# Editing a minibinder against a Providencia transcriptional regulator

The target is a y4mF family transcriptional regulator from Providencia. Its binding site is a largely hydrophobic surface formed by several helices and a short loop, with charged residues among them.

Target sequence: MKIIEIQNQKNIPLSHYVGQLIRKARIQNGITGTELAKQVYLSQQQISRYERGQTGFQLDVLLRLLSALNMNESEMKAFFSHVVEQTEKLPEGIKAYSEDYFK

The starting design, a three-helix minibinder of 85 residues: SEEKKEKMIKKMKKIFIEAIKEKAEKILEKAKENGLKEEKAEFLEEVLELIENGNPEFVGVVKIVAKVKKKFEAKIKKKKKKKHS

A model of the two together, with the target as the first chain:
């Protein structure tokens, strides 16, 4: 049962990519990680882990982060579409992830 | 102001749901055009319910949509090959 170790390694790049997008948006808004953490009721250490892709984004946390980063509707649509496009370019991890382990 | 943030978060959730619906509907329309009548997207109902009533991991949801899209594309390719045989 080593499929999960391989898939976890392949899943890290997408979470890392999403974290990089969040960090970029934070810097473009001119706010610190500590300031962002305060706005979303997290610690600065948690923000750092999210931005470095070390923690997966629960949907509610992601939406709070995007709201705190003042994204408008158009920017949010672009963000979601961009992540979907990146996933479509890196398909192999999904196949192995879903076959036998989660039955 | 806090009420405005909560309303924006609900709106953002709706935007995400609508983007997923739109992508799934395009996949289904393509499948119907290629004679795949029963490719109704049960995944769409499950994904939408998870988003509306749960708190799923974002990357996981995106990967599920990508997997379903690939399944439909593979079925469409099989259907086109039979059409030429």
């Amino acid at each position: 049962m080593k499929i999960i170790e391989i898939q976890n390694q392949k899943n890290i790049p997408l979470s890392h990519y999403v974290g990089q997008l969040i960090r970029k948006a934070r810097i473009q808004n001119g706010i610190t990680g500590t300031e962002l953490a305060k706005q979303v009721y997290l610690s600065q250490q948690q923000i750092s882990r999210y931005e470095r892709g070390q923690t997966g984004f629960q949907l509610d946390v992601l939406l709070r982060l995007l709201s705190a980063l003042n994204m408008n509707e158009s920017e949010m649509k672009a963000f979601f579409s961009h992540v979907v496009e990146q996933t479509e370019k890196l398909p192999e991890g999904i196949k192995a992830y879903s076959e036998d382990y989660f039955k | 102001s806090e009420e405005k943030k909560e309303k924006m978060i609900k709106k953002m959730k709706k935007i995400f749901i609508e983007a997923i619906k739109e992508k799934a509907e395009k996949i289904l329309e393509k499948a119907k055009e290629n004679g795949l009548k029963e490719e109704k997207a049960e995944f769409l109902e499950e994904v939408l319910e998870l988003i509306e009533n749960g708190n799923p991991e974002f990357v996981g949801v995106v990967k599920i949509v990508a997997k379903v899209k690939k399944k439909f594309e593979a079925k469409i390719k099989k259907k086109k090959k039979k059409k030429h045989s």

Nothing here has been measured in a lab; all structures and effects on binding are computed. Each candidate is made from the incumbent, the best design so far, and replaces it only by ranking higher.

## Ile15Val

Ile15, in the binder's first helix, rests against target Glu73 and Lys77. Shortening it to valine leaves the ranking about the same. Valine keeps both contacts and adds target Phe80, while binder Ile51 loses target Leu59.

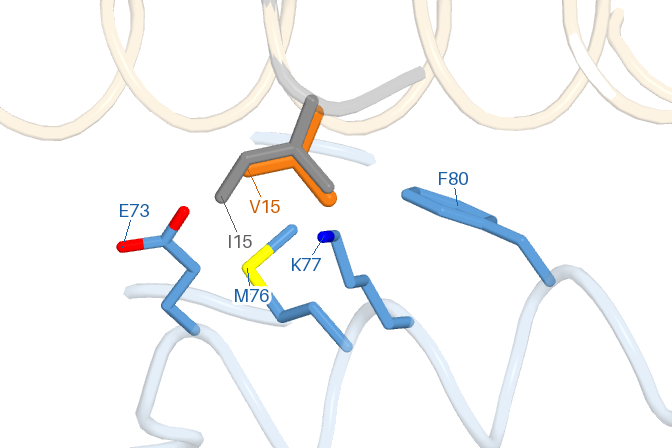
Ile15Val, with the old side chain in gray, the new one in orange, and target Glu73, Met76, Lys77 and Phe80 in blue. Throughout, dashed lines are the polar contacts of just the one model drawn; only those that persist from model to model count as bonds in the text.

## Phe58Tyr

Binder Phe58, in the third helix, nestles among target Val18, Leu62, Phe79, Phe80 and Val83, and shares a backbone hydrogen bond with target Phe57. The tyrosine candidate ranks lower. It keeps that bond but trades Val18 and Phe79 for target Leu59, suggesting that the hydrophobic pocket accommodates an added hydroxyl poorly.

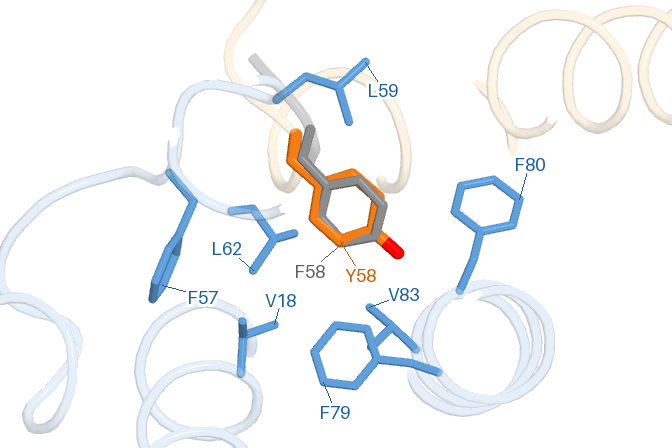
Phe58Tyr among target Val18, Leu59, Leu62, Phe79 and Phe80.

## Lys5Leu

Lys5, early in the binder's first helix, has no lasting contact with the target. With leucine there, the design is predicted to bind better and becomes the incumbent. Leucine lies against target Tyr41 and Arg64, probably extending the nonpolar interface.

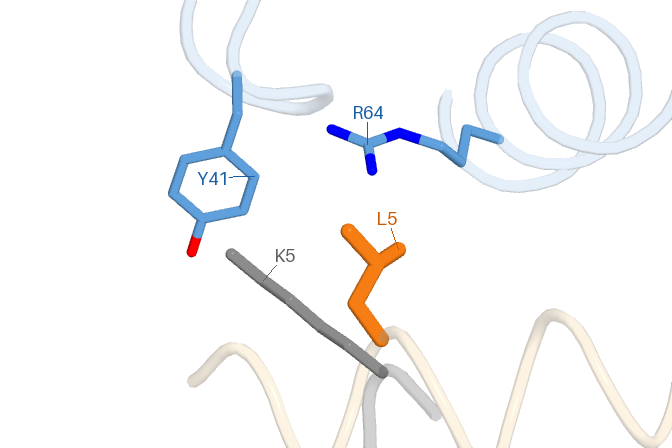
Lys5Leu beside target Tyr41 and Arg64, with the old binder overlaid on the new pose.

## Ser1Thr, Ile15Leu and Val62Ser

Binder Ser1 grazes target Tyr41, and Ile15 touches target Glu73, Met76 and Lys77. Val62, in the third helix, covers target Phe80, Val83, Val84 and Thr87. Editing all three scores far below the incumbent and yields no reliable bound structure. Polar serine may suit valine's hydrophobic patch badly, but the edits cannot be separated.

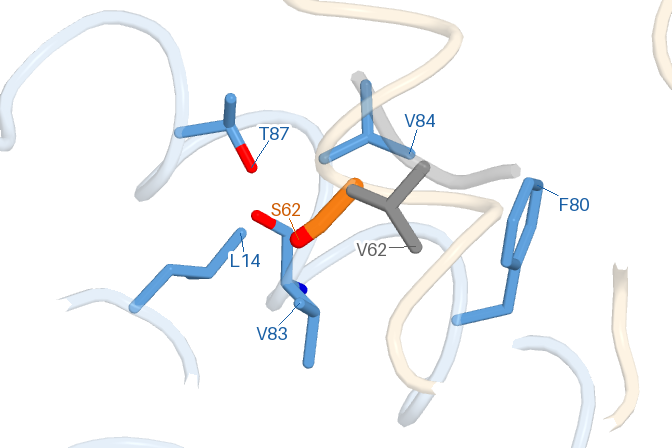
Val62Ser overlaid on the earlier design's pose, near target Phe80, Val83, Val84 and Thr87.

## Lys63Gln

In the binder's third helix, Lys63 only brushes target Thr87. Glutamine ranks level with it. The new side chain skims target Leu14 and Thr87, so the position seems peripheral.

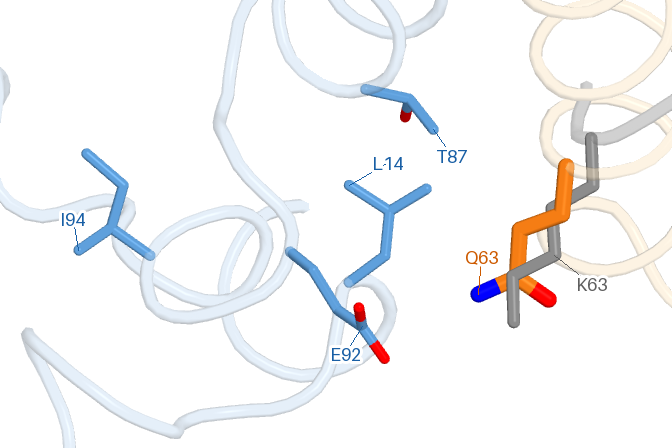
Lys63Gln with target Leu14, Thr87, Glu92 and Ile94.

## Phe16Tyr

Phe16 reaches from the binder's first helix to target Leu59 and Phe80. The tyrosine version is predicted to bind worse. Both contacts survive, so the cost may come from placing a hydroxyl among nonpolar neighbors.

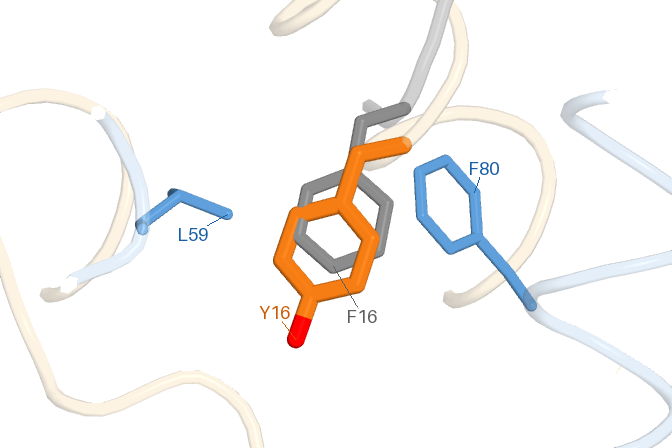
Phe16Tyr beside target Leu59 and Phe80.

## Pro56Gly

Pro56, in the loop before the binder's third helix, leans on target Leu59, and their backbones form a hydrogen bond. Glycine ranks far lower. The bond disappears, little contact with Leu59 remains, and the binder shifts. Proline's rigid ring probably holds the loop in a shape that flexible glycine cannot maintain.

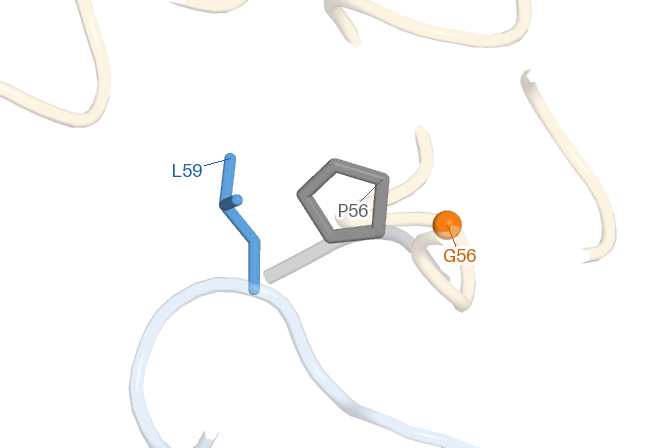
Pro56Gly next to target Leu59.

## Ile9Arg, Pro56Gly and Phe58Tyr

This candidate combines two earlier edits with arginine at binder Ile9, a first-helix residue touching target Leu63 and Arg64. It scores far below the incumbent and cannot be placed on the target with confidence. The other two edits each hurt alone, so arginine's share is unknown.

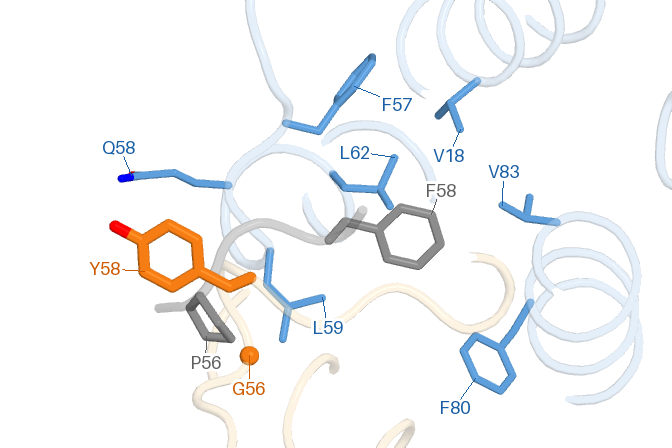
Phe58Tyr and Pro56Gly overlaid on the earlier design's pose, near target Phe57, Leu59, Leu62 and Phe80.

## Pro56Asp

Aspartate now replaces the binder's loop proline against target Leu59. Predicted binding is far worse. The backbone bond holds, but the packing goes, the binder shifts, and the new negative charge sits near target Asp60. Repulsion likely compounds the loss of the ring.

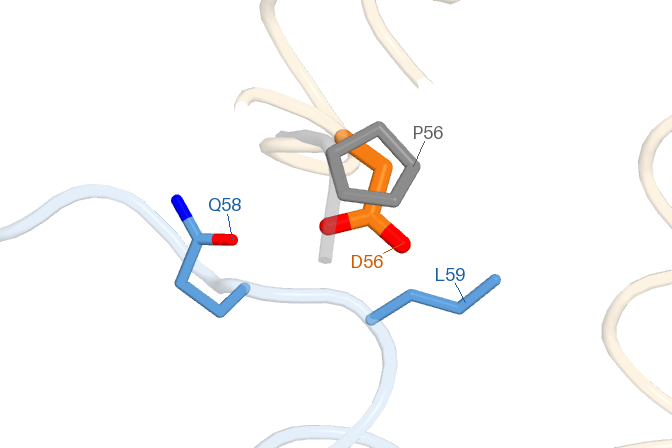
Pro56Asp beside target Gln58 and Leu59.

## Leu5Asn, Ala19Val and Glu22Lys

Along the binder's first helix, Leu5 touches target Tyr41 and Arg64, Ala19 meets target Phe80, and Glu22 forms a salt bridge with target Lys77. The triple edit ranks higher, and all three changes carry forward.

Asn5 and Lys22 make no stable contacts here, whereas Val19 reaches target Lys77, Phe80 and Ser81. Fuller packing by valine plausibly outweighs the losses, though no candidate isolates it.

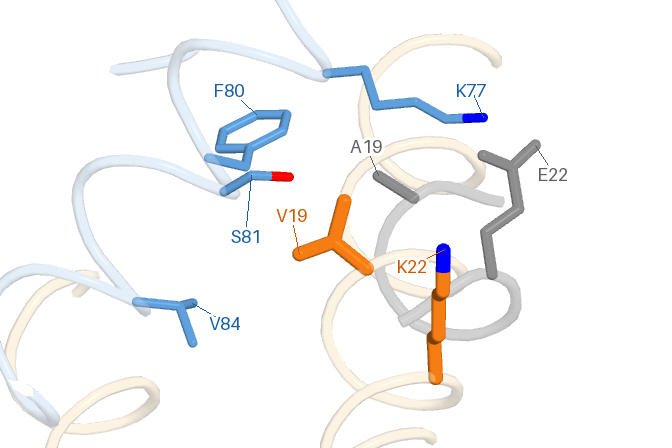
Ala19Val and Glu22Lys with target Lys77, Phe80, Ser81 and Val84.

## Met12Gly

Met12, in the binder's first helix, spreads across target Leu63, Leu66, Ser67 and Met76. The glycine candidate scores above the incumbent and takes its place.

Glycine hardly touches the target, but binder Met8 now meets target Leu63 and Ser67, and binder Ile9 gains target Asp60. Binder Lys13 and Asn55 each lose a contact. Removing bulk may let the helix settle more comfortably, even though glycine usually destabilizes helices.

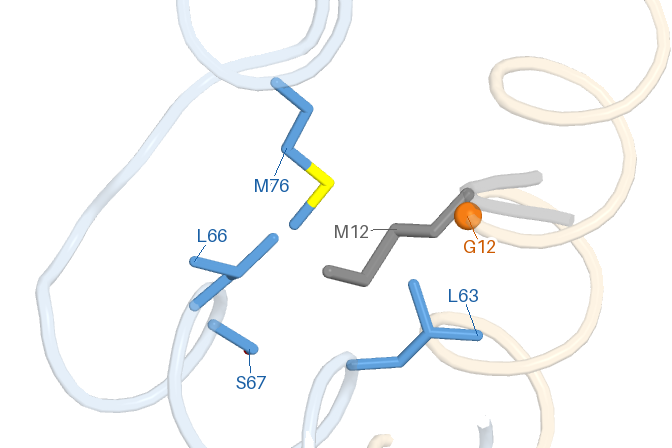
Met12Gly facing target Leu63, Leu66, Ser67 and Met76.

## Pro56Leu

Binder Pro56, still against target Leu59, becomes leucine. The candidate ranks lower. The backbone bond remains but the packing on Leu59 is lost, suggesting that hydrophobicity cannot substitute for proline's shape.

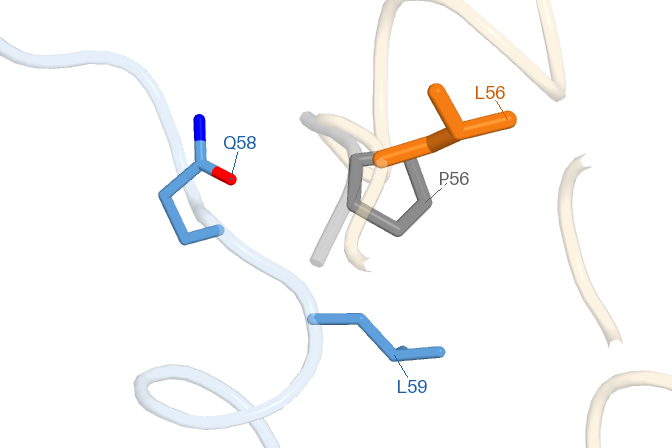
Pro56Leu beside target Gln58 and Leu59.

## Glu73Ile

The binder's own Glu73, in its third helix, has no regular partner on the target. Isoleucine makes no real difference to the ranking. It finds no partner either, which probably explains the tie.

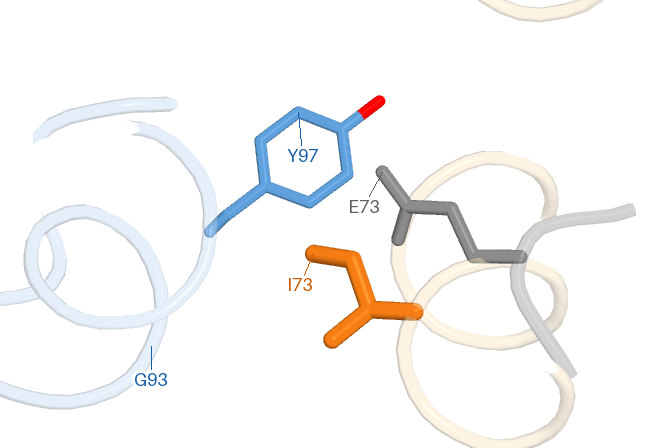
Binder Glu73Ile with target Gly93 and Tyr97.

## Phe16Gln

Glutamine replaces the binder ring that touches target Leu59 and Phe80. This design is predicted to bind far worse. Both contacts persist, although binder Met8 loses target Leu63 and Ser67. As with tyrosine, polarity seems unwelcome, and losing the broad aromatic face may add to the penalty.

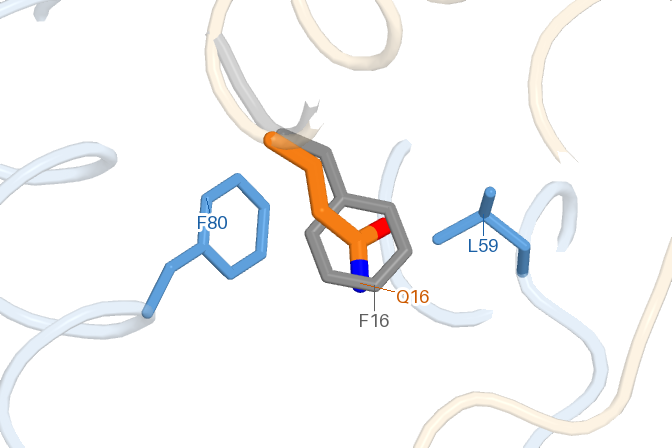
Phe16Gln beside target Leu59 and Phe80.

## Phe58Trp

Binder Phe58, in its hydrophobic pocket, grows to tryptophan. The result ranks far lower. Tryptophan keeps the backbone bond and gains packing with target Phe57 and Leu59, but loses Phe79, as tyrosine does. The pocket appears sized for phenylalanine: touching more residues need not mean fitting better.

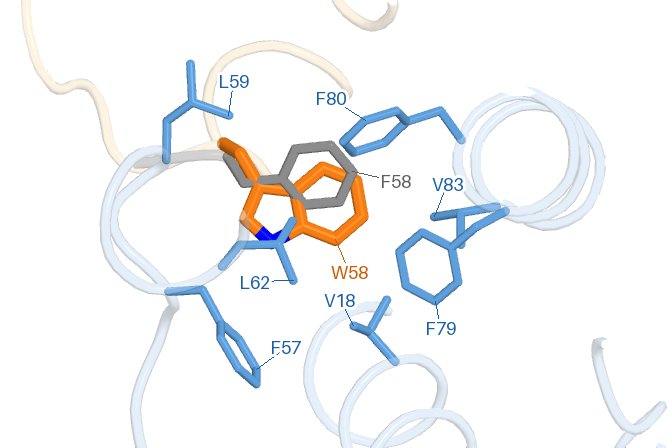
Phe58Trp among target Val18, Phe57, Leu59, Phe79 and Phe80.

## Glu57Asp

Glu57, in the binder's loop, lies against target Gly56. The shorter aspartate scores about even with it. It exchanges that packing for a hydrogen bond to the backbone of target Phe57, apparently a neutral trade.

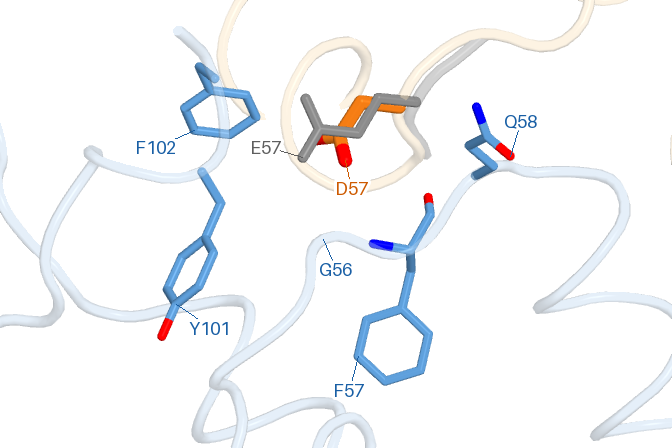
Glu57Asp near target Gly56, Phe57 and Gln58.

## Glu57Gln

The same binder glutamate beside target Gly56 becomes uncharged glutamine. The ranking holds steady. Glutamine touches target Gly56 and Gln58 and bonds to the backbone of target Phe57, so the negative charge looks dispensable.

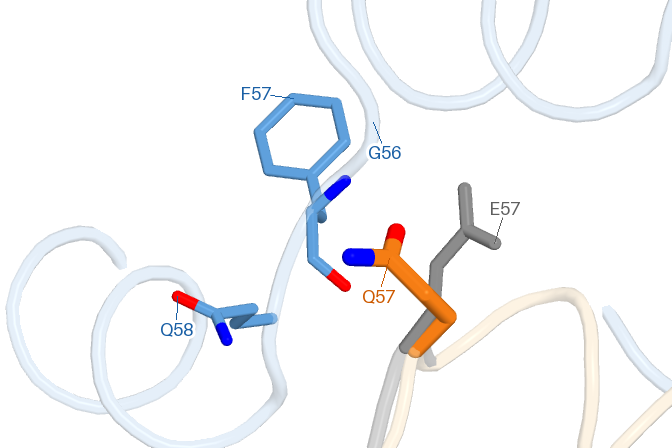
Glu57Gln near target Gly56, Phe57 and Gln58.

## Val62Leu

Binder Val62 now contacts target Leu14, Val83, Val84 and Thr87. With leucine, predicted binding is essentially unchanged. It retains only Val83 and Val84, hinting that nonpolar contact with this pair is enough.

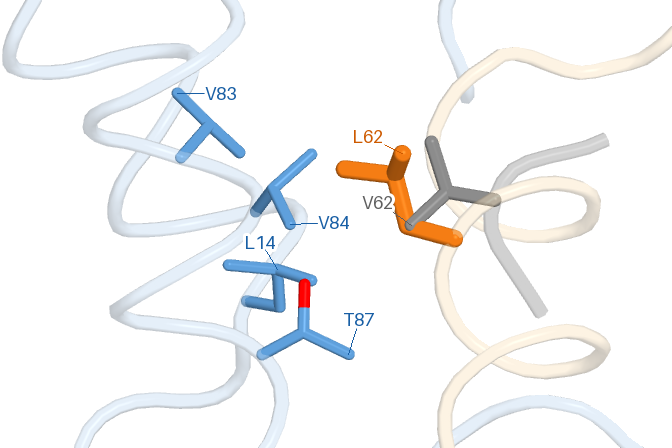
Val62Leu with target Leu14, Val83, Val84 and Thr87.

## Glu18Asp

Glu18, in the binder's first helix, pairs with target Lys77 but also lies near the like-charged target Glu73. Aspartate ranks about the same. It keeps the salt bridge and avoids the like charge, while binder Lys70 gains a bridge to target Glu92. The contacts do not explain why this brings no gain.

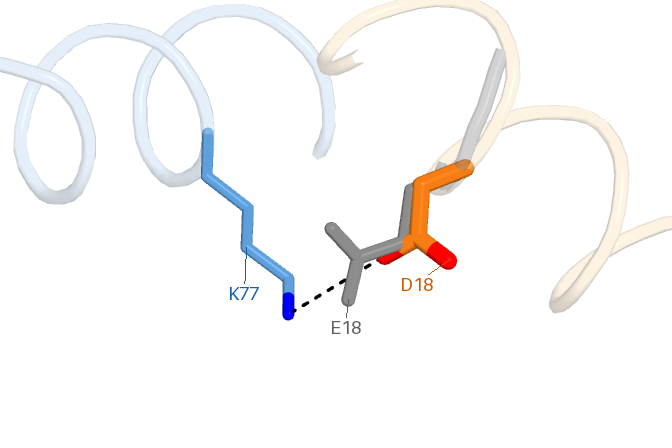
Glu18Asp beside target Lys77.

## The final design: Lys5Asn, Met12Gly, Ala19Val and Glu22Lys

The best design overall is the incumbent established by Met12Gly. It ranks far higher than the start, and its interface is predicted with confidence.

Final sequence: SEEKNEKMIKKGKKIFIEVIKKKAEKILEKAKENGLKEEKAEFLEEVLELIENGNPEFVGVVKIVAKVKKKFEAKIKKKKKKKHS

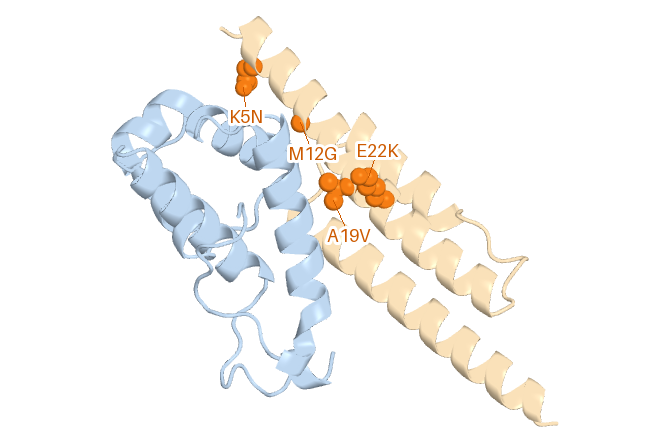
The final complex, with the target in pale blue, the binder in pale orange, and side chains that differ from the start as orange spheres.

## What this target wants from a binder

The predictions favor phenylalanine at binder position 16, against target Leu59 and Phe80, and at 58, in the pocket lined by target Val18, Leu62, Phe79, Phe80 and Val83. They also favor proline at binder position 56, where the loop bonds to the backbone of target Leu59.

Along the binder's first helix, glycine is preferred to methionine at 12 in the design tested, and valine at 19 looks useful, though it arrives with other edits. Binder positions 15 and 62 accept a modest aliphatic swap, and 18, 57, 63 and 73 tolerate the edits tried.

The changes to avoid, according to the predictions, are polar groups at binder position 16, larger side chains at 58, and replacing Pro56, especially with glycine or with a negative charge near target Asp60.